# Nanobody design against a bacterial EthD domain-containing protein

The site on this bacterial EthD domain-containing protein mixes aliphatic side chains with small residues that leave the polar backbone within reach. A binder has to cover nonpolar surface across helix, strand and loop while coping with the cost of stripping water from the peptide groups in between.

Target sequence: MAEDSAANSQIVLNVLYNEPTDPAAFEAYYAQTHLPLVDKIAGLANAVLIKGLPNPDGSKPAFYRIAQLYFDSAEQMAASMGSPEGQAAVADLANFATGGVTVVAGTTT

Starting nanobody (VHH): QLQLVESGGGLVQAGGSMRLSCAASRNDDFAEMGWHRQAPGKQRELVAKIQDIFTLYADSVKGRFTISRDNTKNTVYLQMNSLKVEDTAVYYCAAELWGAKDPYWGQGTQVTVSS

This is the structural model for those sequences.
């Protein structure tokens, strides 16, 4: 029988970036300022940074970038994101994410 | 012109409850909305803020105050329970647009907690 996957599942915080008003400015700030703040957050199991690809018809993707922050539990996500470092990273989004952000938390299956 | 309109302030006895509301005059996409307060002779301080699924509270109000937004994300609420005399202040609504340097502020609403 398959083992209960809840014991090995992870929490994923998906940060979905809309198209910014100035992609070059976004990328510079993201790399130089925002990611260093994210690196200070304790308790992340992993982070995956994704840049959207053009759709097959050449149009822009539904999201400009996606960041996936992995945590071993909901309790760990709450502790990490509620920490001063987590709060600073969240507050920083408004400084560069000019197209807005959507956040979706979920579990891996 | 974007305006933030607070309502719900007034006089309340210690131990009581009060709910503040703040509505934006436009349907903008705000990165963050929140509440600050300023007591006489003190600097304005953060009370609570909300950005997407994330909330932040000042230590002095944790467990007593709850911030929320409506489905349109143009109105923010502050539910204040177990009020104390030290919660007496002018409460200001703030909203920040994505990419903006400075937030927009409401005119403030007085909350007075009597013993």
């Amino acid at each position: 029988m398959a083992e209960d996957s809840a014991a090995n599942s992870q929490i994923v915080l998906n940060v979905l970036y809309n198209e910014p008003t100035d992609p070059a400015a976004f990328e510079a700030y993201y790399a130089q300022t925002h990611l260093p703040l994210v690196d200070k957050i304790a308790g992340l199991a992993n982070a995956v940074l994704i840049k959207g690809l053009p759709n097959p018809d050449g149009s822009k993707p539904a999201f400009y970038r996606i960041a996936q922050l992995y945590f071993d539990s909901a309790e760990q996500m709450a502790a990490s994101m509620g920490s001063p470092e987590g709060q600073a990273a969240v507050a920083d989004l408004a400084n560069f994410a000019t197209g807005g952000v959507t956040v979706v938390a979920g579990t891996t299956t | 012109q974007l305006q933030l309109v607070e309502s719900g302030g007034g006089l309340v006895q210690a131990g009581g409850s009060m709910r503040l509301s703040c509505a934006a005059s436009r349907n903008d996409d705000f990165a963050e909305m929140g509440w600050h307060r300023q007591a006489p002779g003190k600097q304005r301080e953060l009370v609570a803020k909300i950005q997407d699924i994330f909330t932040l509270y000042a230590d002095s109000v944790k467990g007593r105050f709850t911030i929320s937004r409506d489905n349109t994300k143009n109105t923010v609420y502050l539910q204040m329970n177990s009020l104390k005399v030290e919660d007496t202040a002018v409460y200001y609504c703030a909203a920040e647009l994505w990419g903006a340097k400075d937030p927009y502020w409401g005119q403030g609403t007085q909350v007075t907690v009597s013993s």

Residues are numbered sequentially along each chain, without an antibody numbering scheme. None of these binders has been made or assayed, and all structures and outcomes are computed.

At the start, the binder's CDR2 loop lies against target Leu13, Met81, Gln87, Val90 and Val103, while CDR3 meets the target stretch from Leu93 to Val101. Each step makes one mutation in the current lead, meaning the best design so far, and is judged against it.

## The aromatic contacts of CDR3 and CDR2

The first step changes binder tryptophan 98 to tyrosine, and this variant is predicted to bind more weakly than the starting design. In CDR3, Trp98 rests against target Leu93, Ala94, Ala97, Thr98, Gly100 and Val101, where a helix runs through a loop into a strand. The tyrosine variant cannot be placed reliably, but its smaller ring may cover this surface less well. Tryptophan stays.

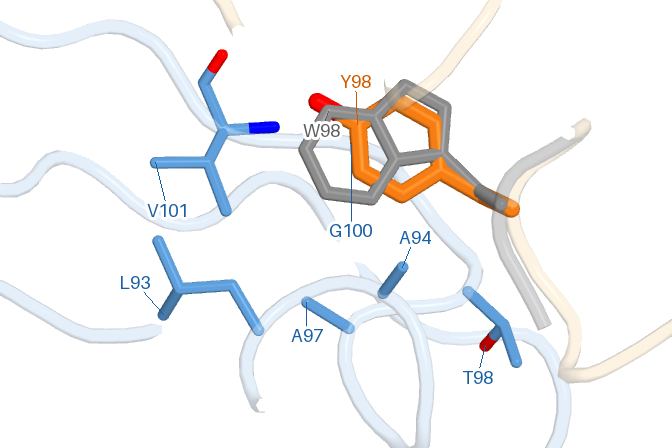
Tryptophan 98 (gray) to tyrosine (orange), overlaid on the earlier pose, with target Leu93, Ala94, Thr98 and Val101 in blue. These views use one predicted model apiece and draw its polar contacts as dashes; the text goes by what most predictions agree on, which may be fewer bonds.

Mutating binder phenylalanine 54 to tyrosine is expected to impair binding. Phe54, in CDR2, sits among target Leu13, Met81, Val90 and Val103, all nonpolar. The variant has no dependable pose, though burying a hydroxyl among these side chains would plausibly be costly. The mutation is dropped.

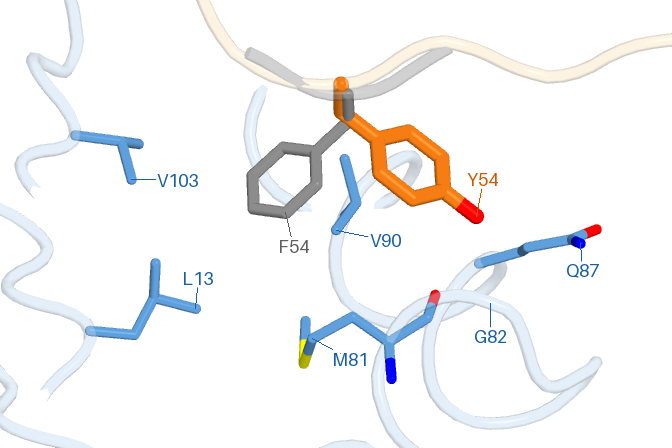
Phenylalanine 54 to tyrosine, overlaid on the earlier pose, with target Leu13, Met81, Val90 and Val103.

With binder phenylalanine 54 changed to tryptophan, the complex is predicted to be looser than with the current lead. The variant's placement is again uncertain. The indole may be too bulky for the pocket that holds the phenyl ring, and the starting design remains the lead.

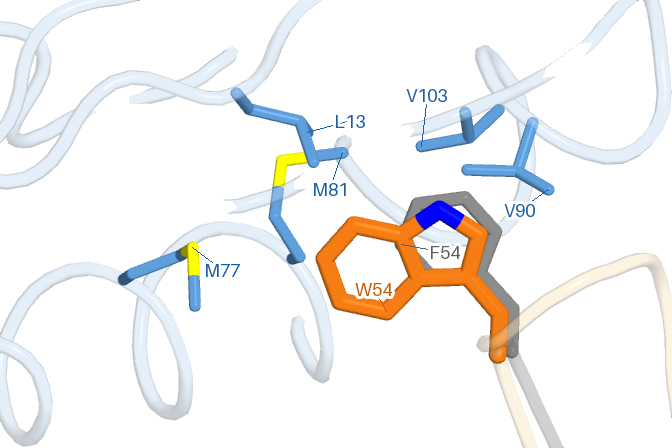
Phenylalanine 54 to tryptophan, with target Leu13, Met77, Met81, Val90 and Val103.

## Along the target's helical surface

The next step changes binder leucine 56 to tyrosine, and this variant is predicted to bind more strongly than the current lead. Leu56, in CDR2, leans on target Gln87. Tyrosine keeps that contact and adds a hydrogen bond to the backbone of target Met81, suggesting that its length and polar tip suit this spot. The gain comes even though this model loses the hydrogen bond from binder Asp52 to the backbone of target Val103. Tyr56 is carried forward.

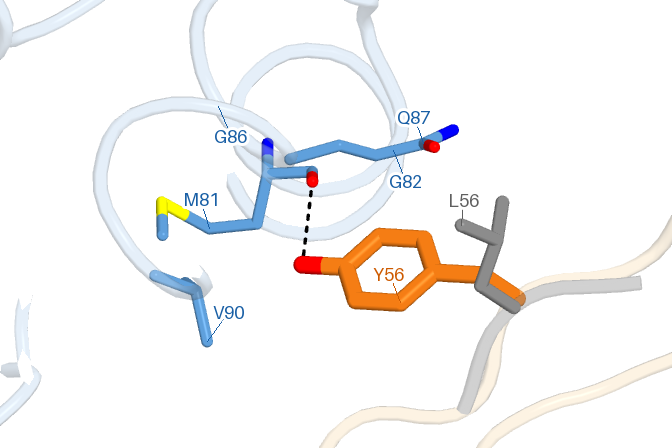
Leucine 56 to tyrosine, with target Met81, Gly82, Gly86, Gln87 and Val90.

Mutating binder glutamine 51 to isoleucine is predicted to improve binding. In the starting design this CDR2 glutamine hydrogen-bonds to the backbone of target Val90, but in the current lead it only rests against that residue. Isoleucine touches both Val90 and the neighbouring Ala91. The likely benefit is that a branched hydrocarbon matches this nonpolar patch better than an amide with no partner on the target. Ile51 joins the lead.

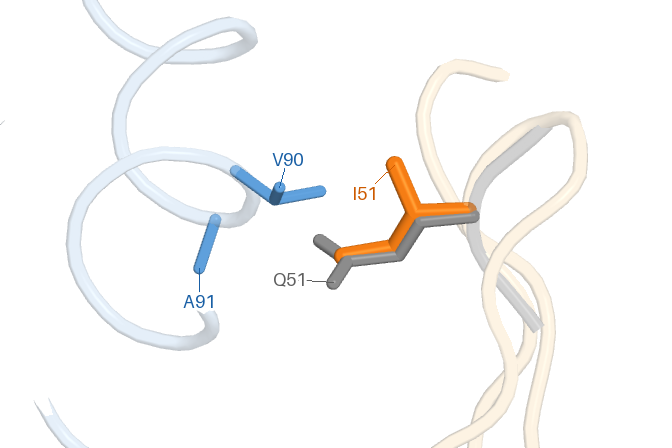
Glutamine 51 to isoleucine, with target Val90 and Ala91.

With binder glutamate 96 changed to leucine, the complex is computed to be tighter than with the current lead. This CDR3 position only grazes target Ala94 before and after, so the contacts do not explain the result. Removing a charge beside a largely nonpolar interface may help, as might an effect on the loop's shape. Leu96 is kept.

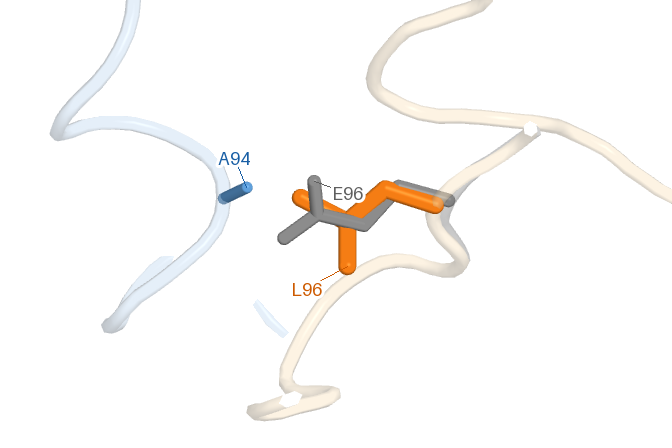
Glutamate 96 to leucine, with target Ala94.

Changing binder tyrosine 56 to phenylalanine gives a variant expected to bind more weakly than the current lead. The ring still lies against target Gln87 and Val90, but the hydrogen bond to the Met81 backbone is gone, and binder Lys49 loses touch with target Gln87. Because the side chains differ only by a hydroxyl, this supports the idea that the hydrogen bond contributes to tyrosine's advantage. Tyr56 stays.

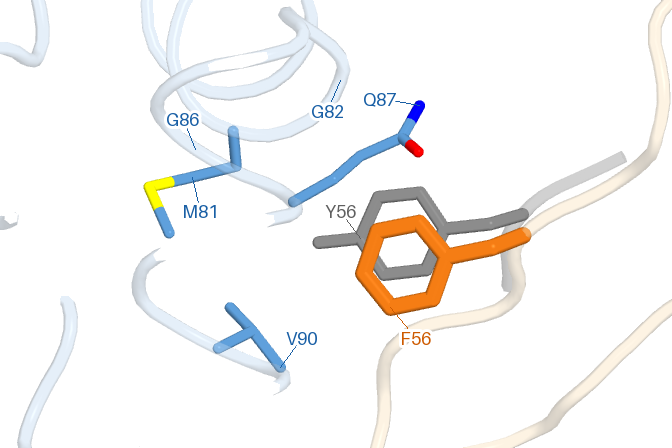
Tyrosine 56 to phenylalanine, with target Met81, Gln87 and Val90.

## The target's loop and adjoining strand

Mutating binder tryptophan 98 to isoleucine is predicted to impair binding severely. No trustworthy pose emerges for the variant. Isoleucine is hydrophobic but compact, and presumably cannot span the surface from target Leu93 to Val101 as the flat indole does. The lead is unchanged.

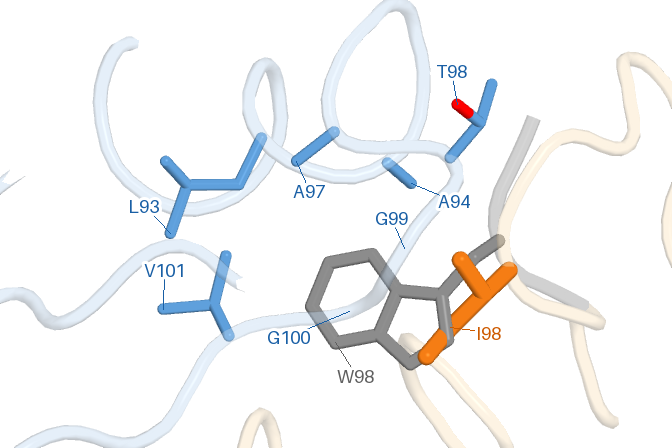
Tryptophan 98 to isoleucine, overlaid on the earlier pose, with target Leu93, Ala94, Ala97 and Val101.

With binder aspartate 52 changed to serine, the complex is expected to be about as tight as with the current lead. In the lead's model, Asp52 of CDR2 touches target Val103 and once again hydrogen-bonds to its backbone. Serine keeps the contact without the bond, and binder Phe54 also loses its contact with Val103. These interactions seem dispensable, or their loss is offset by no longer having to desolvate a carboxylate. Asp52 is retained.

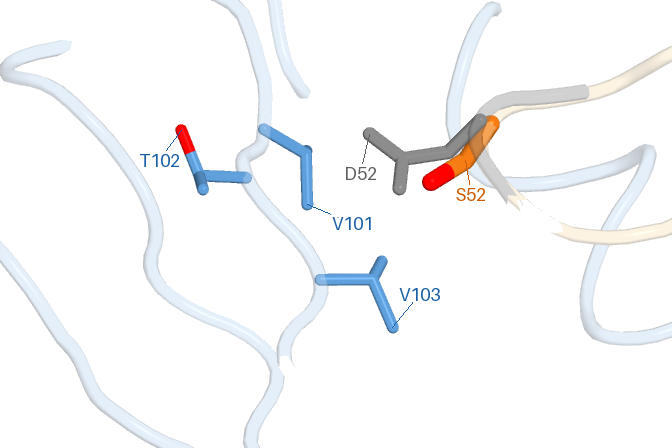
Aspartate 52 to serine, with target Val101, Thr102 and Val103.

The following step changes binder tryptophan 98 to serine, and this variant is predicted to bind far more weakly than the current lead. Its position on the target is unresolved. A tiny polar side chain would be expected to leave bare most of the helix end and loop that tryptophan covers, and the mutation is discarded.

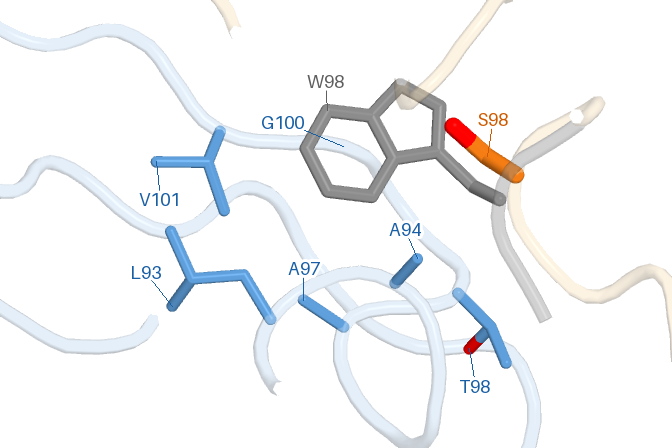
Tryptophan 98 to serine, overlaid on the earlier pose, with target Leu93, Ala94, Gly100 and Val101.

Mutating binder tryptophan 98 to phenylalanine is computed to make little difference to binding. The phenyl ring no longer reaches target Leu93 but still meets Ala94, Ala97, Thr98, Gly100 and Val101. A smaller aromatic face therefore appears sufficient. This points to the hydroxyl, more than ring size, as tyrosine's problem here, although that step uses an earlier lead. Trp98 stays.

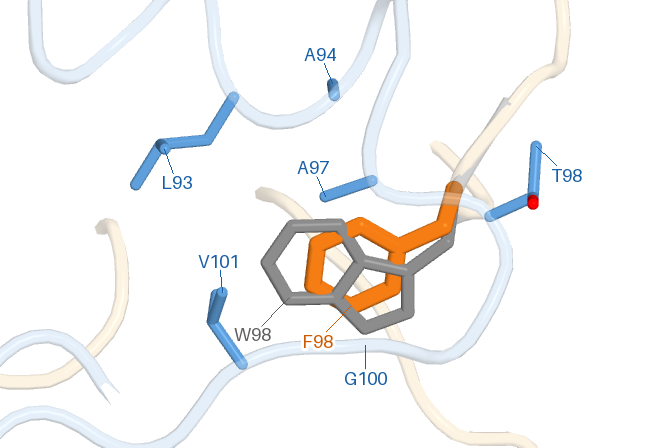
Tryptophan 98 to phenylalanine, with target Leu93, Ala94, Ala97, Thr98, Gly100 and Val101.

## CDR1 and CDR3

With binder aspartate 28 changed to isoleucine, the complex is predicted to be much looser than with the current lead. Asp28 lies in CDR1 and makes no consistent contact with the target, and the variant cannot be positioned with confidence, so contacts offer no explanation. One possibility is that aspartate supports a loop conformation on which the binding surface depends. Asp28 is kept.

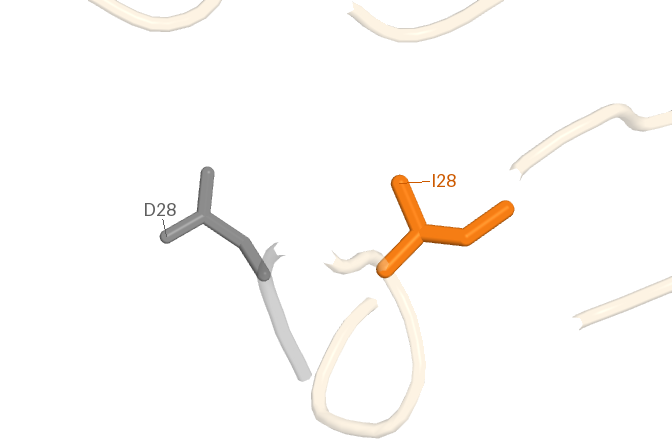
Aspartate 28 to isoleucine, overlaid on the earlier pose, with no target residue near enough to draw.

Changing binder tryptophan 98 to threonine yields a variant computed to bind far more weakly than the current lead. It has no reliable pose. Like isoleucine and serine, threonine lacks a broad ring to lay against the target loop around Ala97 and Gly100, which may be why they fare alike despite their differing polarity. The mutation is not kept.

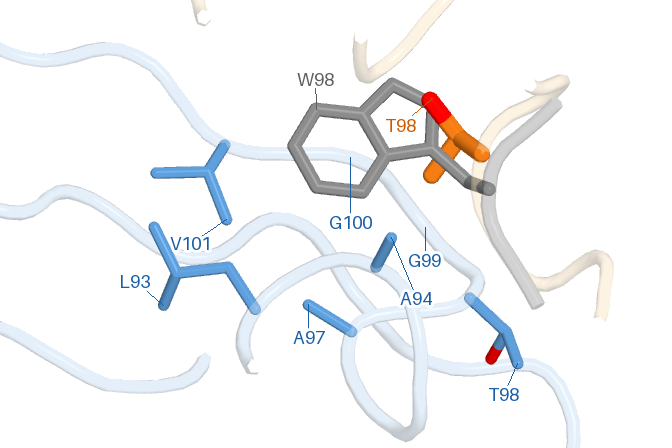
Tryptophan 98 to threonine, overlaid on the earlier pose, with target Leu93, Ala97, Gly100 and Val101.

Mutating binder glycine 99 to arginine is expected to impair binding. This CDR3 glycine forms a backbone-to-backbone hydrogen bond with target Ala94. Arginine loses that bond and instead lies against target Thr98. Glycine may allow a close approach or a backbone geometry that a long side chain disturbs, and it remains in the lead.

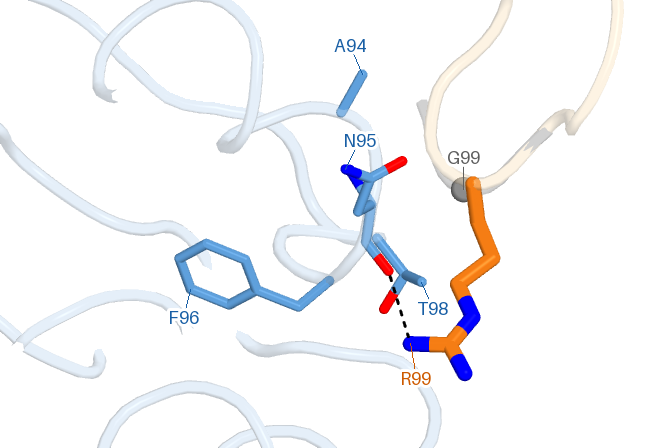
Glycine 99 to arginine, with target Ala94, Asn95, Phe96 and Thr98.

## The pocket around target Leu13 and Val103

With binder phenylalanine 54 changed to asparagine, the complex is computed to be much looser than with the current lead. The variant's binding mode is uncertain. A short amide would presumably underfill the space among target Leu13, Met81, Val90 and Val103, and find no good hydrogen-bond partner in those side chains. Phe54 stays.

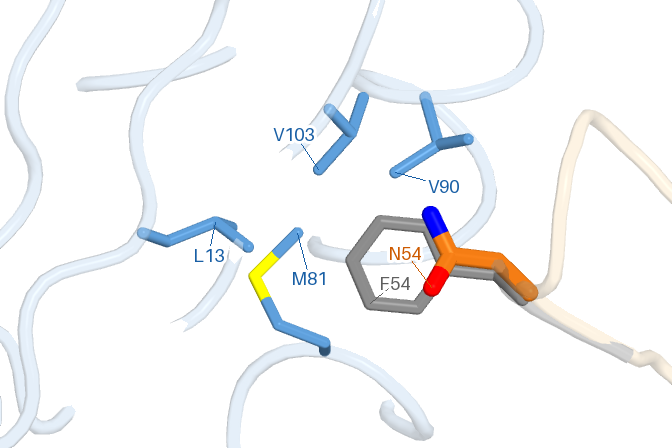
Phenylalanine 54 to asparagine, overlaid on the earlier pose, with target Leu13, Met81, Val90 and Val103.

Binder phenylalanine 54 to tryptophan is evaluated again, now alongside Ile51, Tyr56 and Leu96, and the variant is predicted to bind more weakly than the current lead. This time it can be placed, and the indole touches target Leu13, Met81, Val90 and Val103 just as phenylalanine does. Binder Asp52 loses its hydrogen bond to the Val103 backbone. Since serine at position 52 gives up that bond at little apparent cost, the loss may be a symptom of crowding by the larger ring more than the cause of the decline. Phenylalanine is retained.

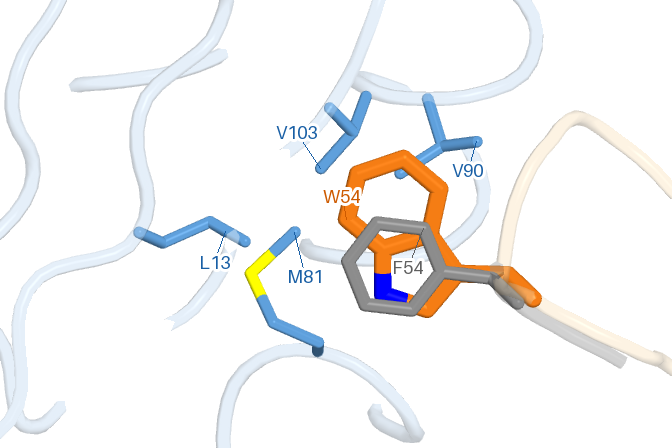
Phenylalanine 54 to tryptophan, with target Leu13, Met81, Val90 and Val103.

Mutating binder isoleucine 53 to phenylalanine is expected to impair binding. Ile53, in CDR2, rests on target Val103, while phenylalanine also reaches Leu13 and Ala105. The wider contact does not account for the poorer outcome, though fitting the ring may strain the loop or crowd binder Phe54. Ile53 stays.

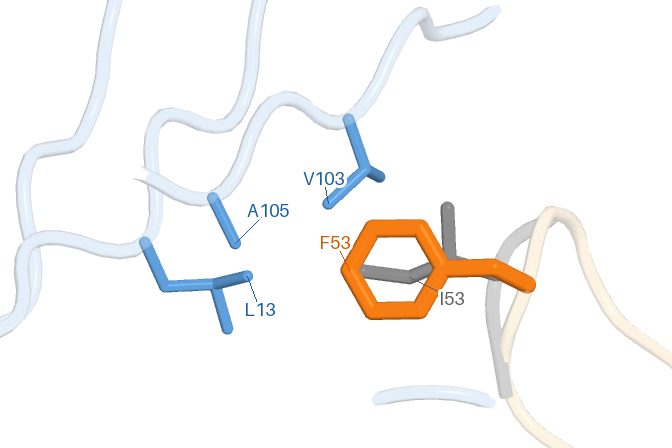
Isoleucine 53 to phenylalanine, with target Leu13, Val103 and Ala105.

## The interface as a whole

The best design carries glutamine 51 to isoleucine, leucine 56 to tyrosine and glutamate 96 to leucine. It is predicted to bind far better than the start, and its interface is modelled with confidence.

Final sequence: QLQLVESGGGLVQAGGSMRLSCAASRNDDFAEMGWHRQAPGKQRELVAKIIDIFTYYADSVKGRFTISRDNTKNTVYLQMNSLKVEDTAVYYCAALLWGAKDPYWGQGTQVTVSS

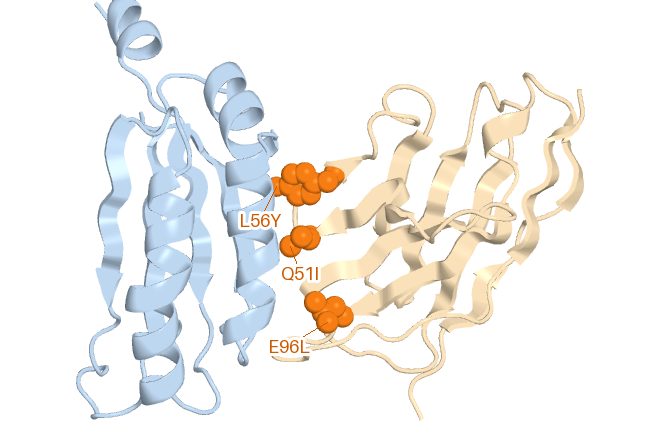
The whole final complex, with the target in pale blue, the binder in pale orange and the side chains that differ from the start as orange spheres.

The predictions favor a binder built on two aromatic anchors. Position 54 does best with phenylalanine, in the pocket formed by target Leu13, Met81, Val90 and Val103. Position 98 takes tryptophan or phenylalanine against the target's helix end and loop. Around these, the models prefer Ile51 on target Val90 and Ala91, Ile53 on target Val103, and leucine over glutamate at peripheral position 96. The favored polar contacts go to the target's backbone, from binder Tyr56 to Met81 and from binder Gly99 to Ala94, while position 52 accepts either aspartate or serine.

The same predictions argue against tyrosine or a small polar residue at either anchor, isoleucine at 98, extra bulk at 53 or 54, and arginine at 99. They also favor keeping binder Asp28, where isoleucine is costly even though the aspartate has no lasting contact with the target.